# Reading a nanobody interface on CutA

The target is CutA, a bacterial divalent-cation tolerance protein, and the binder is a 124-residue nanobody. The site on CutA centres on a loop that follows a helix, with neighbouring strands alongside. All structures and outcomes here come from a structure prediction model, and real binding may differ.

Target sequence: MAPTALVVLTTLATDADARTLVTALLAERLIACGTLLPAGRSLYRWEGEVSEESEVVVLLKTDVSRWEALCRAVRERHPYEVPELLALRVDQGFEPYLSWLTSEVVG

Starting nanobody: EVQLLESGGGLVQPGGSLRLSCAASGFTISEYAMSWVRQAPGKGPEWVSGIKSKTGSTYYARSVEGRFTISRDNSKNTLYLQMNSLRAEDTAVYYCAKFSGRGDIRDESYFDHRGQGTLVTVSS

Modelled complex:
């Protein structure tokens, strides 16, 4: 049986903003974990030009059952005009971790 | 031609209220994130509040949270800032600014237009 866990990608401009978002999402039990990576570089096309910015990549860990609520919370809380919010389905996982994840957001 | 015209400033006593307006022309206000930025005499600009285009979600600087409310009326193409419980430190020229970018709506490097501003003076 495939896990129902999601790893959700988002980015923010600063570590402080990422910590604020993750803390709020944890408090609402919309995620079990948010991992903040060191700032990286994002290159992307915007209005016909390539832009480059420093961003903090955030890995949010949650369950499929929380996806719609997570989207609503991000729409309200994320400071970006067009925020990245991409869900990757977990194909396989260490069962005790998956059980912990589910208990934090579902149960 | 994009234009932004602020109005509604004036002299008010501490504890009082004012409502600022920003009439937009040359673009549809609901298609862009919009912000209010203020500049006190002799100081640099301070971002005050913003509203996202897609969701209409609102953001506030901690110094004004709970006292100021940003809103917009899309039928009049106008942005508003309701300022309550005004304090002397709120004295500044207030500008509205149009955000053109994907990222953080508070990032002033992506404000491509702003108005001439309207003066708010909070004094006894």
């Amino acid at each position: 049986m495939a896990p129902t866990a999601l790893v959700v990608l988002t980015t923010l401009a600063t570590d402080a903003d990422a910590r604020t978002l993750v803390t709020a999402l944890l408090a609402e039990r919309l995620i079990a974990c948010g991992t903040l990576l060191p700032a990286g570089r994002s290159l992307y096309r915007w209005e016909g030009e390539v832009s480059e910015e420093s961003e903090v990549v955030v890995l949010l860990k949650t369950d499929v059952s929380r996806w719609e609520a997570l989207c609503r919370a991000v729409r309200e809380r994320h400071p970006y005009e067009v925020p990245e919010l991409l869900a990757l389905r977990v194909d396989q996982g260490f069962e005790p971790y998956l059980s912990w994840l589910t208990s934090e957001v579902v149960g | 031609e994009v234009q932004l015209l602020e109005s509604g400033g004036g002299l008010v006593q501490p504890g009082g209220s004012l409502r600022l307006s920003c009439a937009a022309s040359g673009f549809t206000i609901s298609e862009y994130a919009m912000s209010w930025v203020r500049q006190a005499p002799g100081k640099g600009p301070e971002w005050v509040s913003g509203i996202k285009s897609k969701t209409g979600s609102t953001y506030y600087a901690r110094s004004v949270e709970g006292r100021f409310t940003i809103s917009r009326d899309n039928s009049k193409n106008t942005l508003y800032l309701q300022m309550n419980s005004l304090r002397a430190e709120d004295t500044a020229v207030y500008y509205c600014a149009k955000f053109s970018g994907r990222g953080d709506i508070r990032d002033e490097s992506y404000f491509d237009h702003r108005g001439q501003g309207t003066l708010v003076t909070v004094s006894s």

Residues are numbered sequentially along each chain, without an antibody numbering scheme. On the target, the helix ends with R75, E76 and R77, and the loop runs on through H78, P79, Y80, E81 and V82. The strands present Y44, W46, E53 and E55. The nanobody's CDR2 meets the helix end and the loop, CDR3 follows the loop and reaches the strands, and CDR1 contributes a hydrogen bond from the backbone of A33 to target E81.

Each mutant is made from the best design so far, called the reference, and is compared with it. Replacements are always in the nanobody, and the starting design is the first reference.

## The central loop and its surroundings

The first mutant is S53→G/R102→S. Binder S53 hydrogen-bonds to target E81 through both backbone and side chain. Binder R102 lies against target Y44, W46, Y80 and V82, forms a salt bridge with E55, and pairs its backbone with those of E81 and V82. The modelled interface deteriorates. The backbone bonds survive, and binder K52 and K54 gain contacts with E81, but the serine's side-chain bond, the salt bridge and the packing against Y44 and Y80 disappear. Either replacement could be responsible.

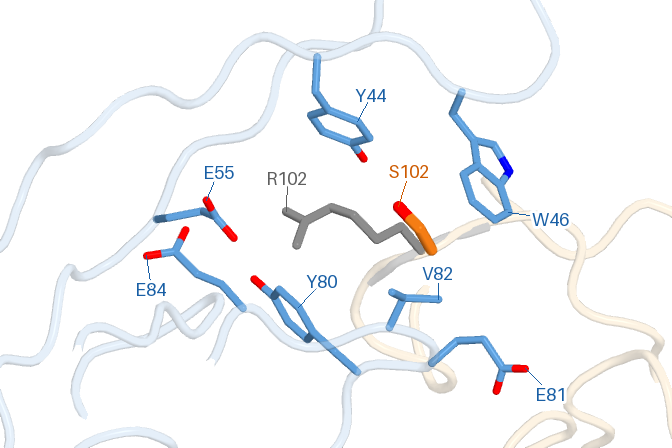
R102→S, with the old side chain in gray, the new one in orange, and target residues including Y44, W46, E55 and Y80 in blue. Throughout, dashed lines are the polar contacts of just the one model drawn; the text counts only contacts that most of the models share.

S53→K puts a long, positive side chain where the serine bonds to target E81. The modelled interface deteriorates sharply. K53 rests against E81 without hydrogen bonds or a salt bridge, and binder Y59 loses its packing against target P79. An opposite charge is apparently no substitute for a small residue that places its hydrogen-bond donors precisely.

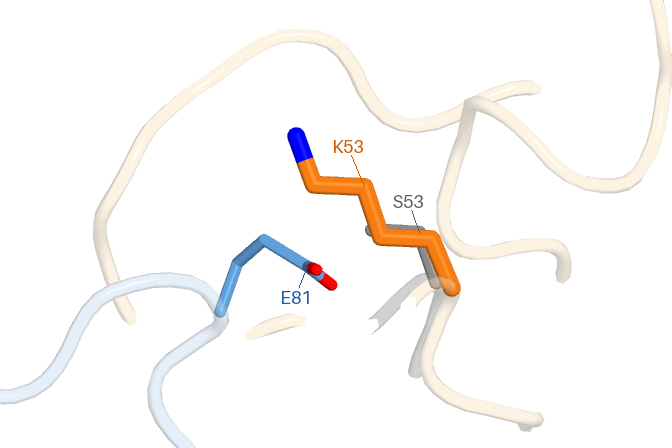
S53→K beside target E81.

In CDR3, D104→L replaces an aspartate that touches target P79 and Y80 and sits near the similarly charged D17. The result is a poorer modelled interface. Leucine removes the charge repulsion, keeps the packing and also reaches target A13, so the contacts do not explain the loss.

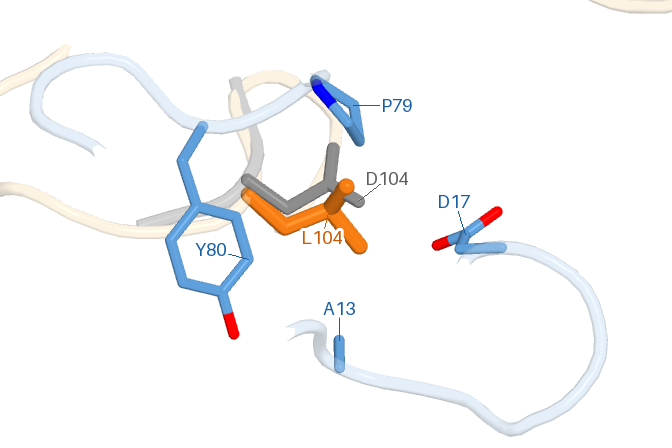
D104→L among target A13, D17, P79 and Y80.

S53→H/K54→Y changes the serine bonded to target E81 along with a lysine that only grazes that glutamate. With this pair, the modelled interface deteriorates. Y54 settles against target E81 and V82, while H53 keeps only the backbone bond. Loss of the serine hydroxyl is a plausible cause, shared with the glycine and lysine mutants, although the tyrosine's effect cannot be separated.

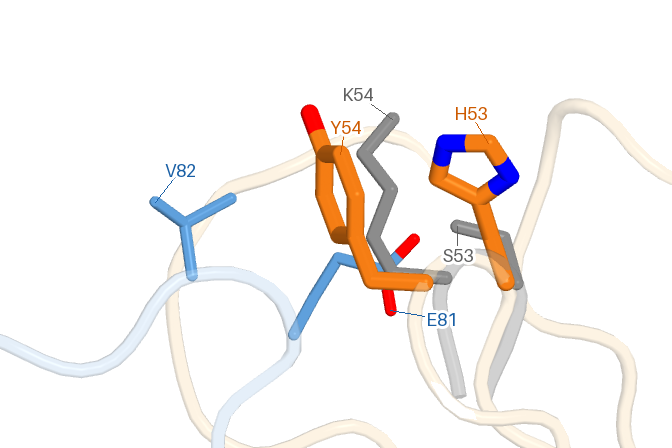
S53→H/K54→Y with target E81 and V82.

G103→W adds a large ring to a residue whose only contact is a backbone-to-backbone bond with target E81. The modelled interface is essentially unchanged, and the replacement is not kept. W103 retains the bond and lies against target Y44, E55 and Y80, while binder Y110 and K52 pick up contacts. However, binder R102 loses its salt bridge and its hold on Y44 and W46. The tryptophan seems to compete with the arginine for one surface, so that gains and losses cancel.

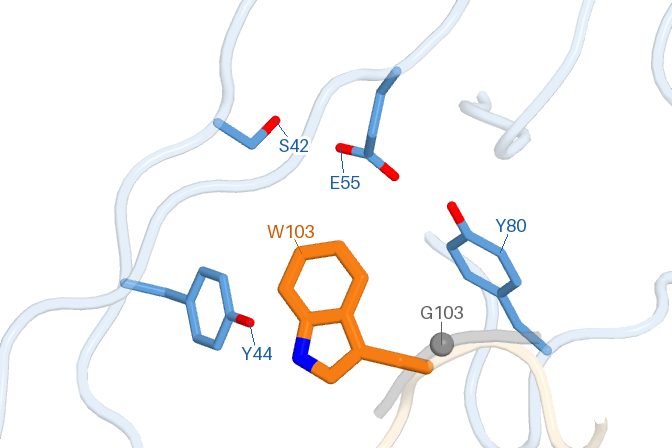
G103→W with target S42, Y44, E55 and Y80.

K52→W exchanges a CDR2 lysine that donates hydrogen bonds to the backbone of target R75, H78 and Y80. Here the modelled interface deteriorates greatly. The prediction gives no reliable placement for this mutant, so its contacts cannot be read. Carbonyl oxygens exposed at a helix end suit a lysine's positive tip, and a bulky ring probably cannot take over that role.

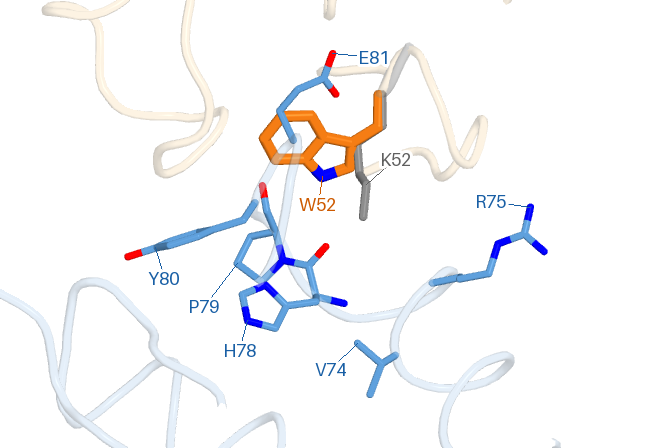
K52→W, laid onto the reference pose, near target R75, H78, Y80 and E81.

## The strands beside the loop

S100→T/R102→S alters a serine bonded to target E47 and the arginine that spans Y44, W46, E55 and the loop. The modelled interface deteriorates. T100 preserves the E47 bond, whereas S102 keeps only its backbone bonds and its contact with target V82. The missing arginine side chain is the likelier cause, though this pair does not isolate it.

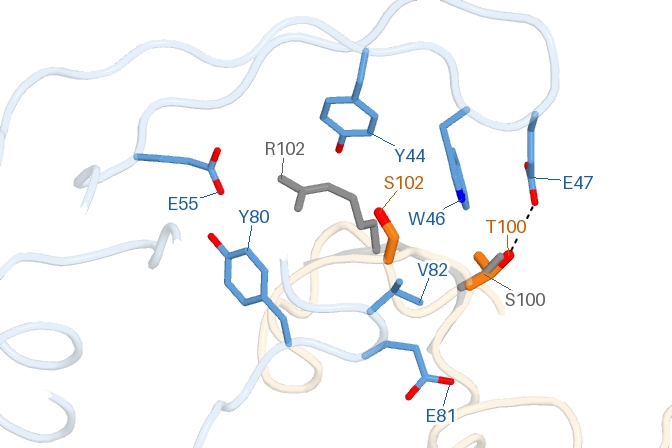
S100→T/R102→S with target residues including Y44, W46, E47 and E55.

R102→F offers an aromatic ring in place of the same arginine, with its aromatic neighbours and its salt bridge to target E55. Again the modelled interface worsens. F102 holds the backbone bonds and touches target W46 and V82, but loses Y44, Y80 and E55, and binder D104 slips off target P79. Bulk alone seems insufficient here: arginine combines reach, a flat group that can lie against rings, and a positive charge.

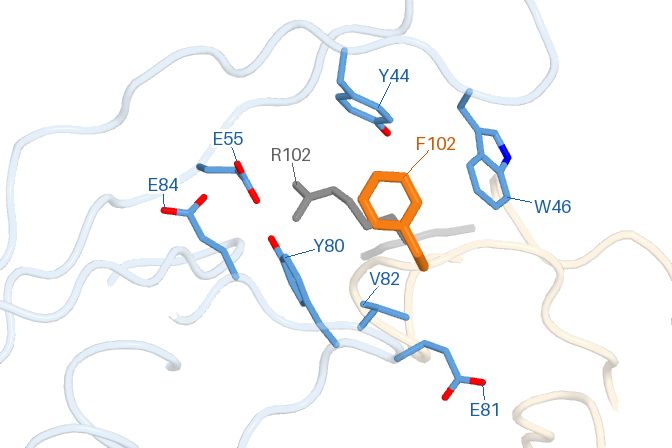
R102→F with target residues including Y44, W46, E55 and V82.

## The end of the helix

K52→F places a phenyl ring where the lysine bonds to the backbone of target R75, H78 and Y80. The modelled interface deteriorates. F52 leans on target Y80 and E81, but its ring cannot donate those hydrogen bonds. Binder Y59 also rearranges its contacts, and R102 loses its backbone bond to E81. As with tryptophan, the likely lesson is that packing does not replace the lysine's polar contacts.

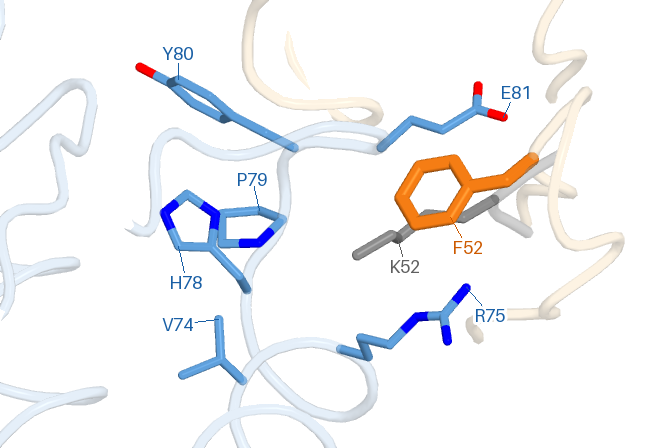
K52→F near target R75, H78, Y80 and E81.

S57→L/Y59→W changes two CDR2 residues. S57 bonds to the backbone of target R75 and touches E76, while Y59 bonds to the backbone of E76, R77 and H78 and lies over R77, H78 and P79. The modelled interface improves, and this mutant becomes the reference. L57 rests on R75, and W59 covers the same stretch as the tyrosine. The old residues' hydrogen bonds are absent, as is the bond from binder K52 to R75. Broader nonpolar packing may outweigh them, but this comparison cannot divide the credit.

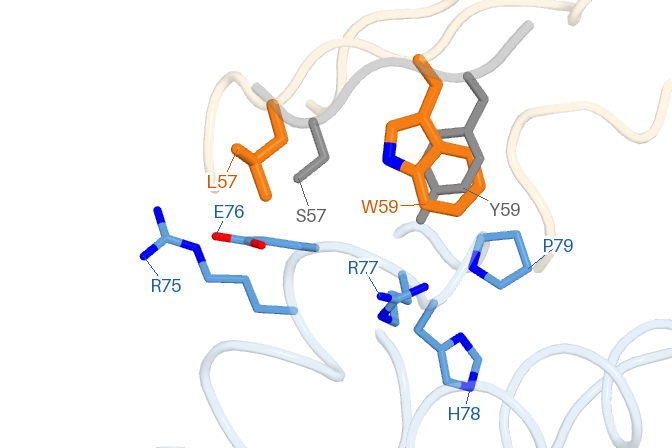
S57→L/Y59→W along target R75, E76, R77, H78 and P79.

L57→V shortens the side chain now resting on target R75. The modelled interface improves further, so V57 is carried forward in the new reference. Valine contacts target E76 instead. Its compact, branched shape may fit the helix end more comfortably, although the change of partner alone does not explain the gain.

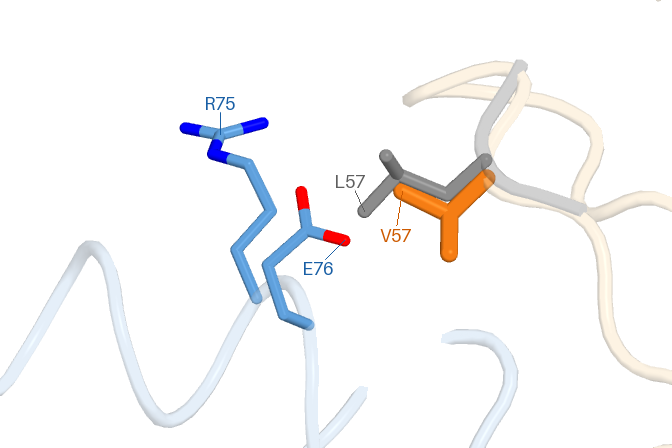
L57→V beside target R75 and E76.

## Both flanks of the loop

R102→P puts a small, rigid ring in place of the arginine that contacts target Y44, W46, E55 and the loop. The modelled interface deteriorates. Proline retains backbone bonding and packing against Y44, W46 and V82, but lacks the Y80 contact and the salt bridge. Serine and phenylalanine lose these too, which suggests that they matter.

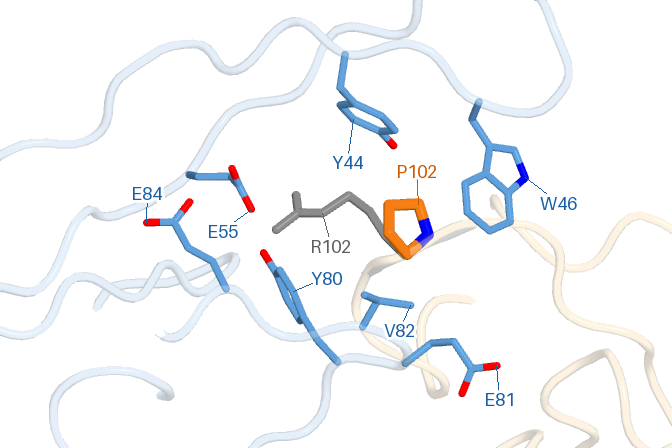
R102→P with target residues including Y44, W46, E55 and Y80.

W59→Y restores the original residue where tryptophan covers target R77, H78 and P79. A large deterioration of the modelled interface follows. Tyrosine touches the same residues and even bonds to the R77 backbone, while binder R102 loses contact with target Y80. This single replacement shows that the prediction favors tryptophan, at least alongside V57, probably because its larger ring covers this surface more fully.

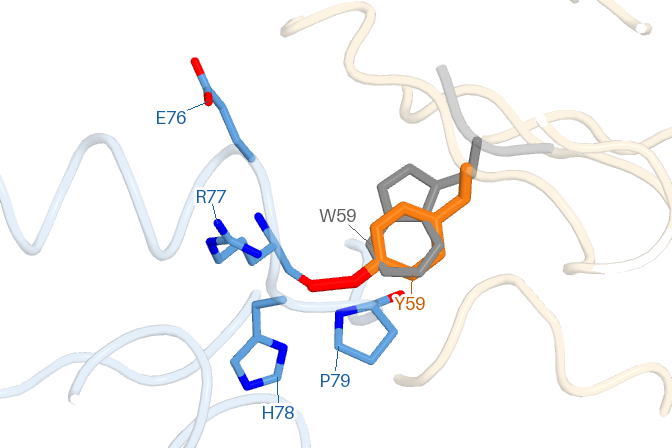
W59→Y against target E76, R77, H78 and P79.

V57→K/R102→T changes the valine on target E76 and the arginine that bridges the loop and strands. The modelled interface deteriorates markedly. K57 touches E76 without forming a salt bridge, and T102 keeps only the backbone bonds and target V82. Binder S100 and Y110 gain hydrogen bonds, but binder D107 now sits near the like charge of target E53. Losing the arginine probably contributes, and the lysine's share is unknown.

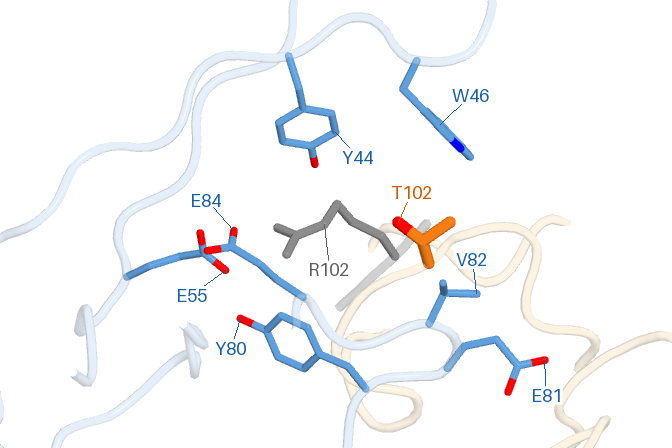
The R102→T replacement with target residues including Y44, W46, E55 and V82.

## The edges of the site

T55→E/Y110→T replaces a threonine that lies against target R75 and a tyrosine that both touches and hydrogen-bonds to target E53. The modelled interface deteriorates. The binder's new glutamate only brushes R75, despite their opposite charges, and T110 makes no lasting contact with the target. Both edges seem to loosen, and either could account for the result.

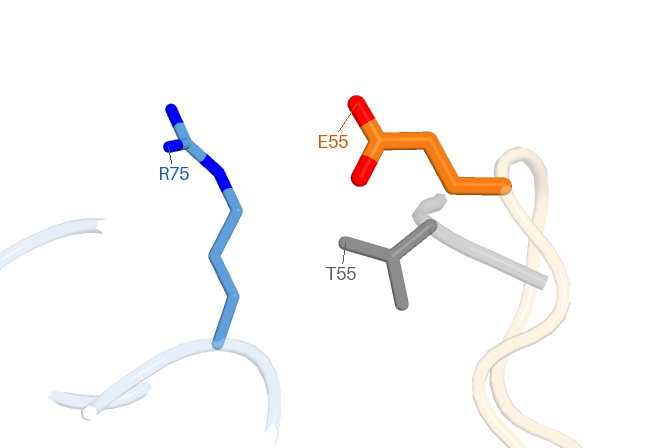
The T55→E replacement beside target R75.

T55→W puts a large aromatic residue in place of that same threonine on target R75. The modelled interface improves, making this mutant the reference. W55 keeps R75 as its partner. An indole ring can cover an arginine's aliphatic stem or form a cation–π interaction with its charged tip, and either could explain the gain.

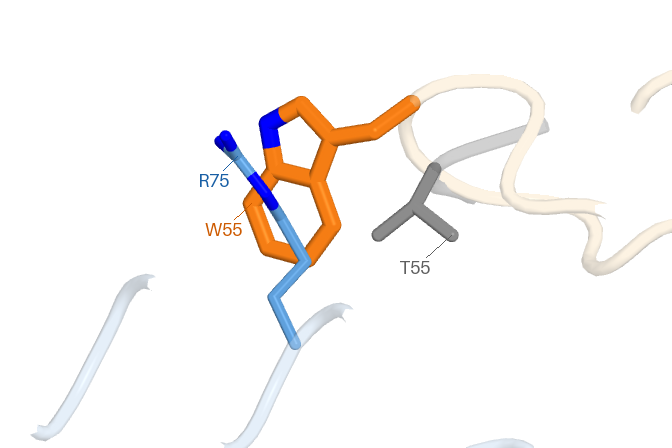
T55→W beside target R75.

## The whole interface

The best design carries T55→W/S57→V/Y59→W, all in CDR2. Its modelled interface is greatly improved over the start and is predicted with confidence. In this model, binder W59 also hydrogen-bonds to the backbone of target E76.

Final nanobody: EVQLLESGGGLVQPGGSLRLSCAASGFTISEYAMSWVRQAPGKGPEWVSGIKSKWGVTWYARSVEGRFTISRDNSKNTLYLQMNSLRAEDTAVYYCAKFSGRGDIRDESYFDHRGQGTLVTVSS

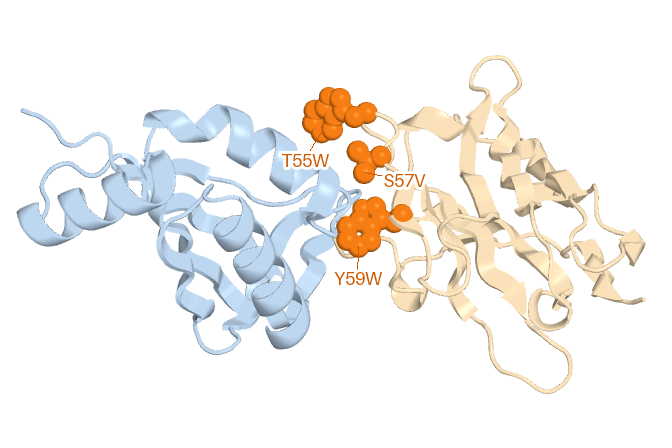
The whole final complex, with CutA in pale blue, the nanobody in pale orange, and side chains that differ from the start as orange spheres.

Against this site, the predictions favor a precise polar core. Binder K52 supplies a positive donor to the backbone of target H78 and Y80, and S53 offers a small hydroxyl side chain to target E81. Binder R102, G103 and I105 pair their backbones with the target loop, while the arginine side chain reaches the aromatic patch and target E55. The best design also retains binder S100 on target W46 and E47, R106 on target D17, and Y110 on target E53, although no mutant tests these individually.

Around the helix end, the predictions favor nonpolar packing: tryptophan at binder position 55 against target R75, a compact valine at 57 against E76, and tryptophan at 59 across R77 to P79. They disfavor aromatic rings at binder position 52, lysine at 53, leucine at 104, a return to tyrosine at 59, and every tested substitute for R102. They also give no support to adding a charge simply because an opposite one lies nearby on the target.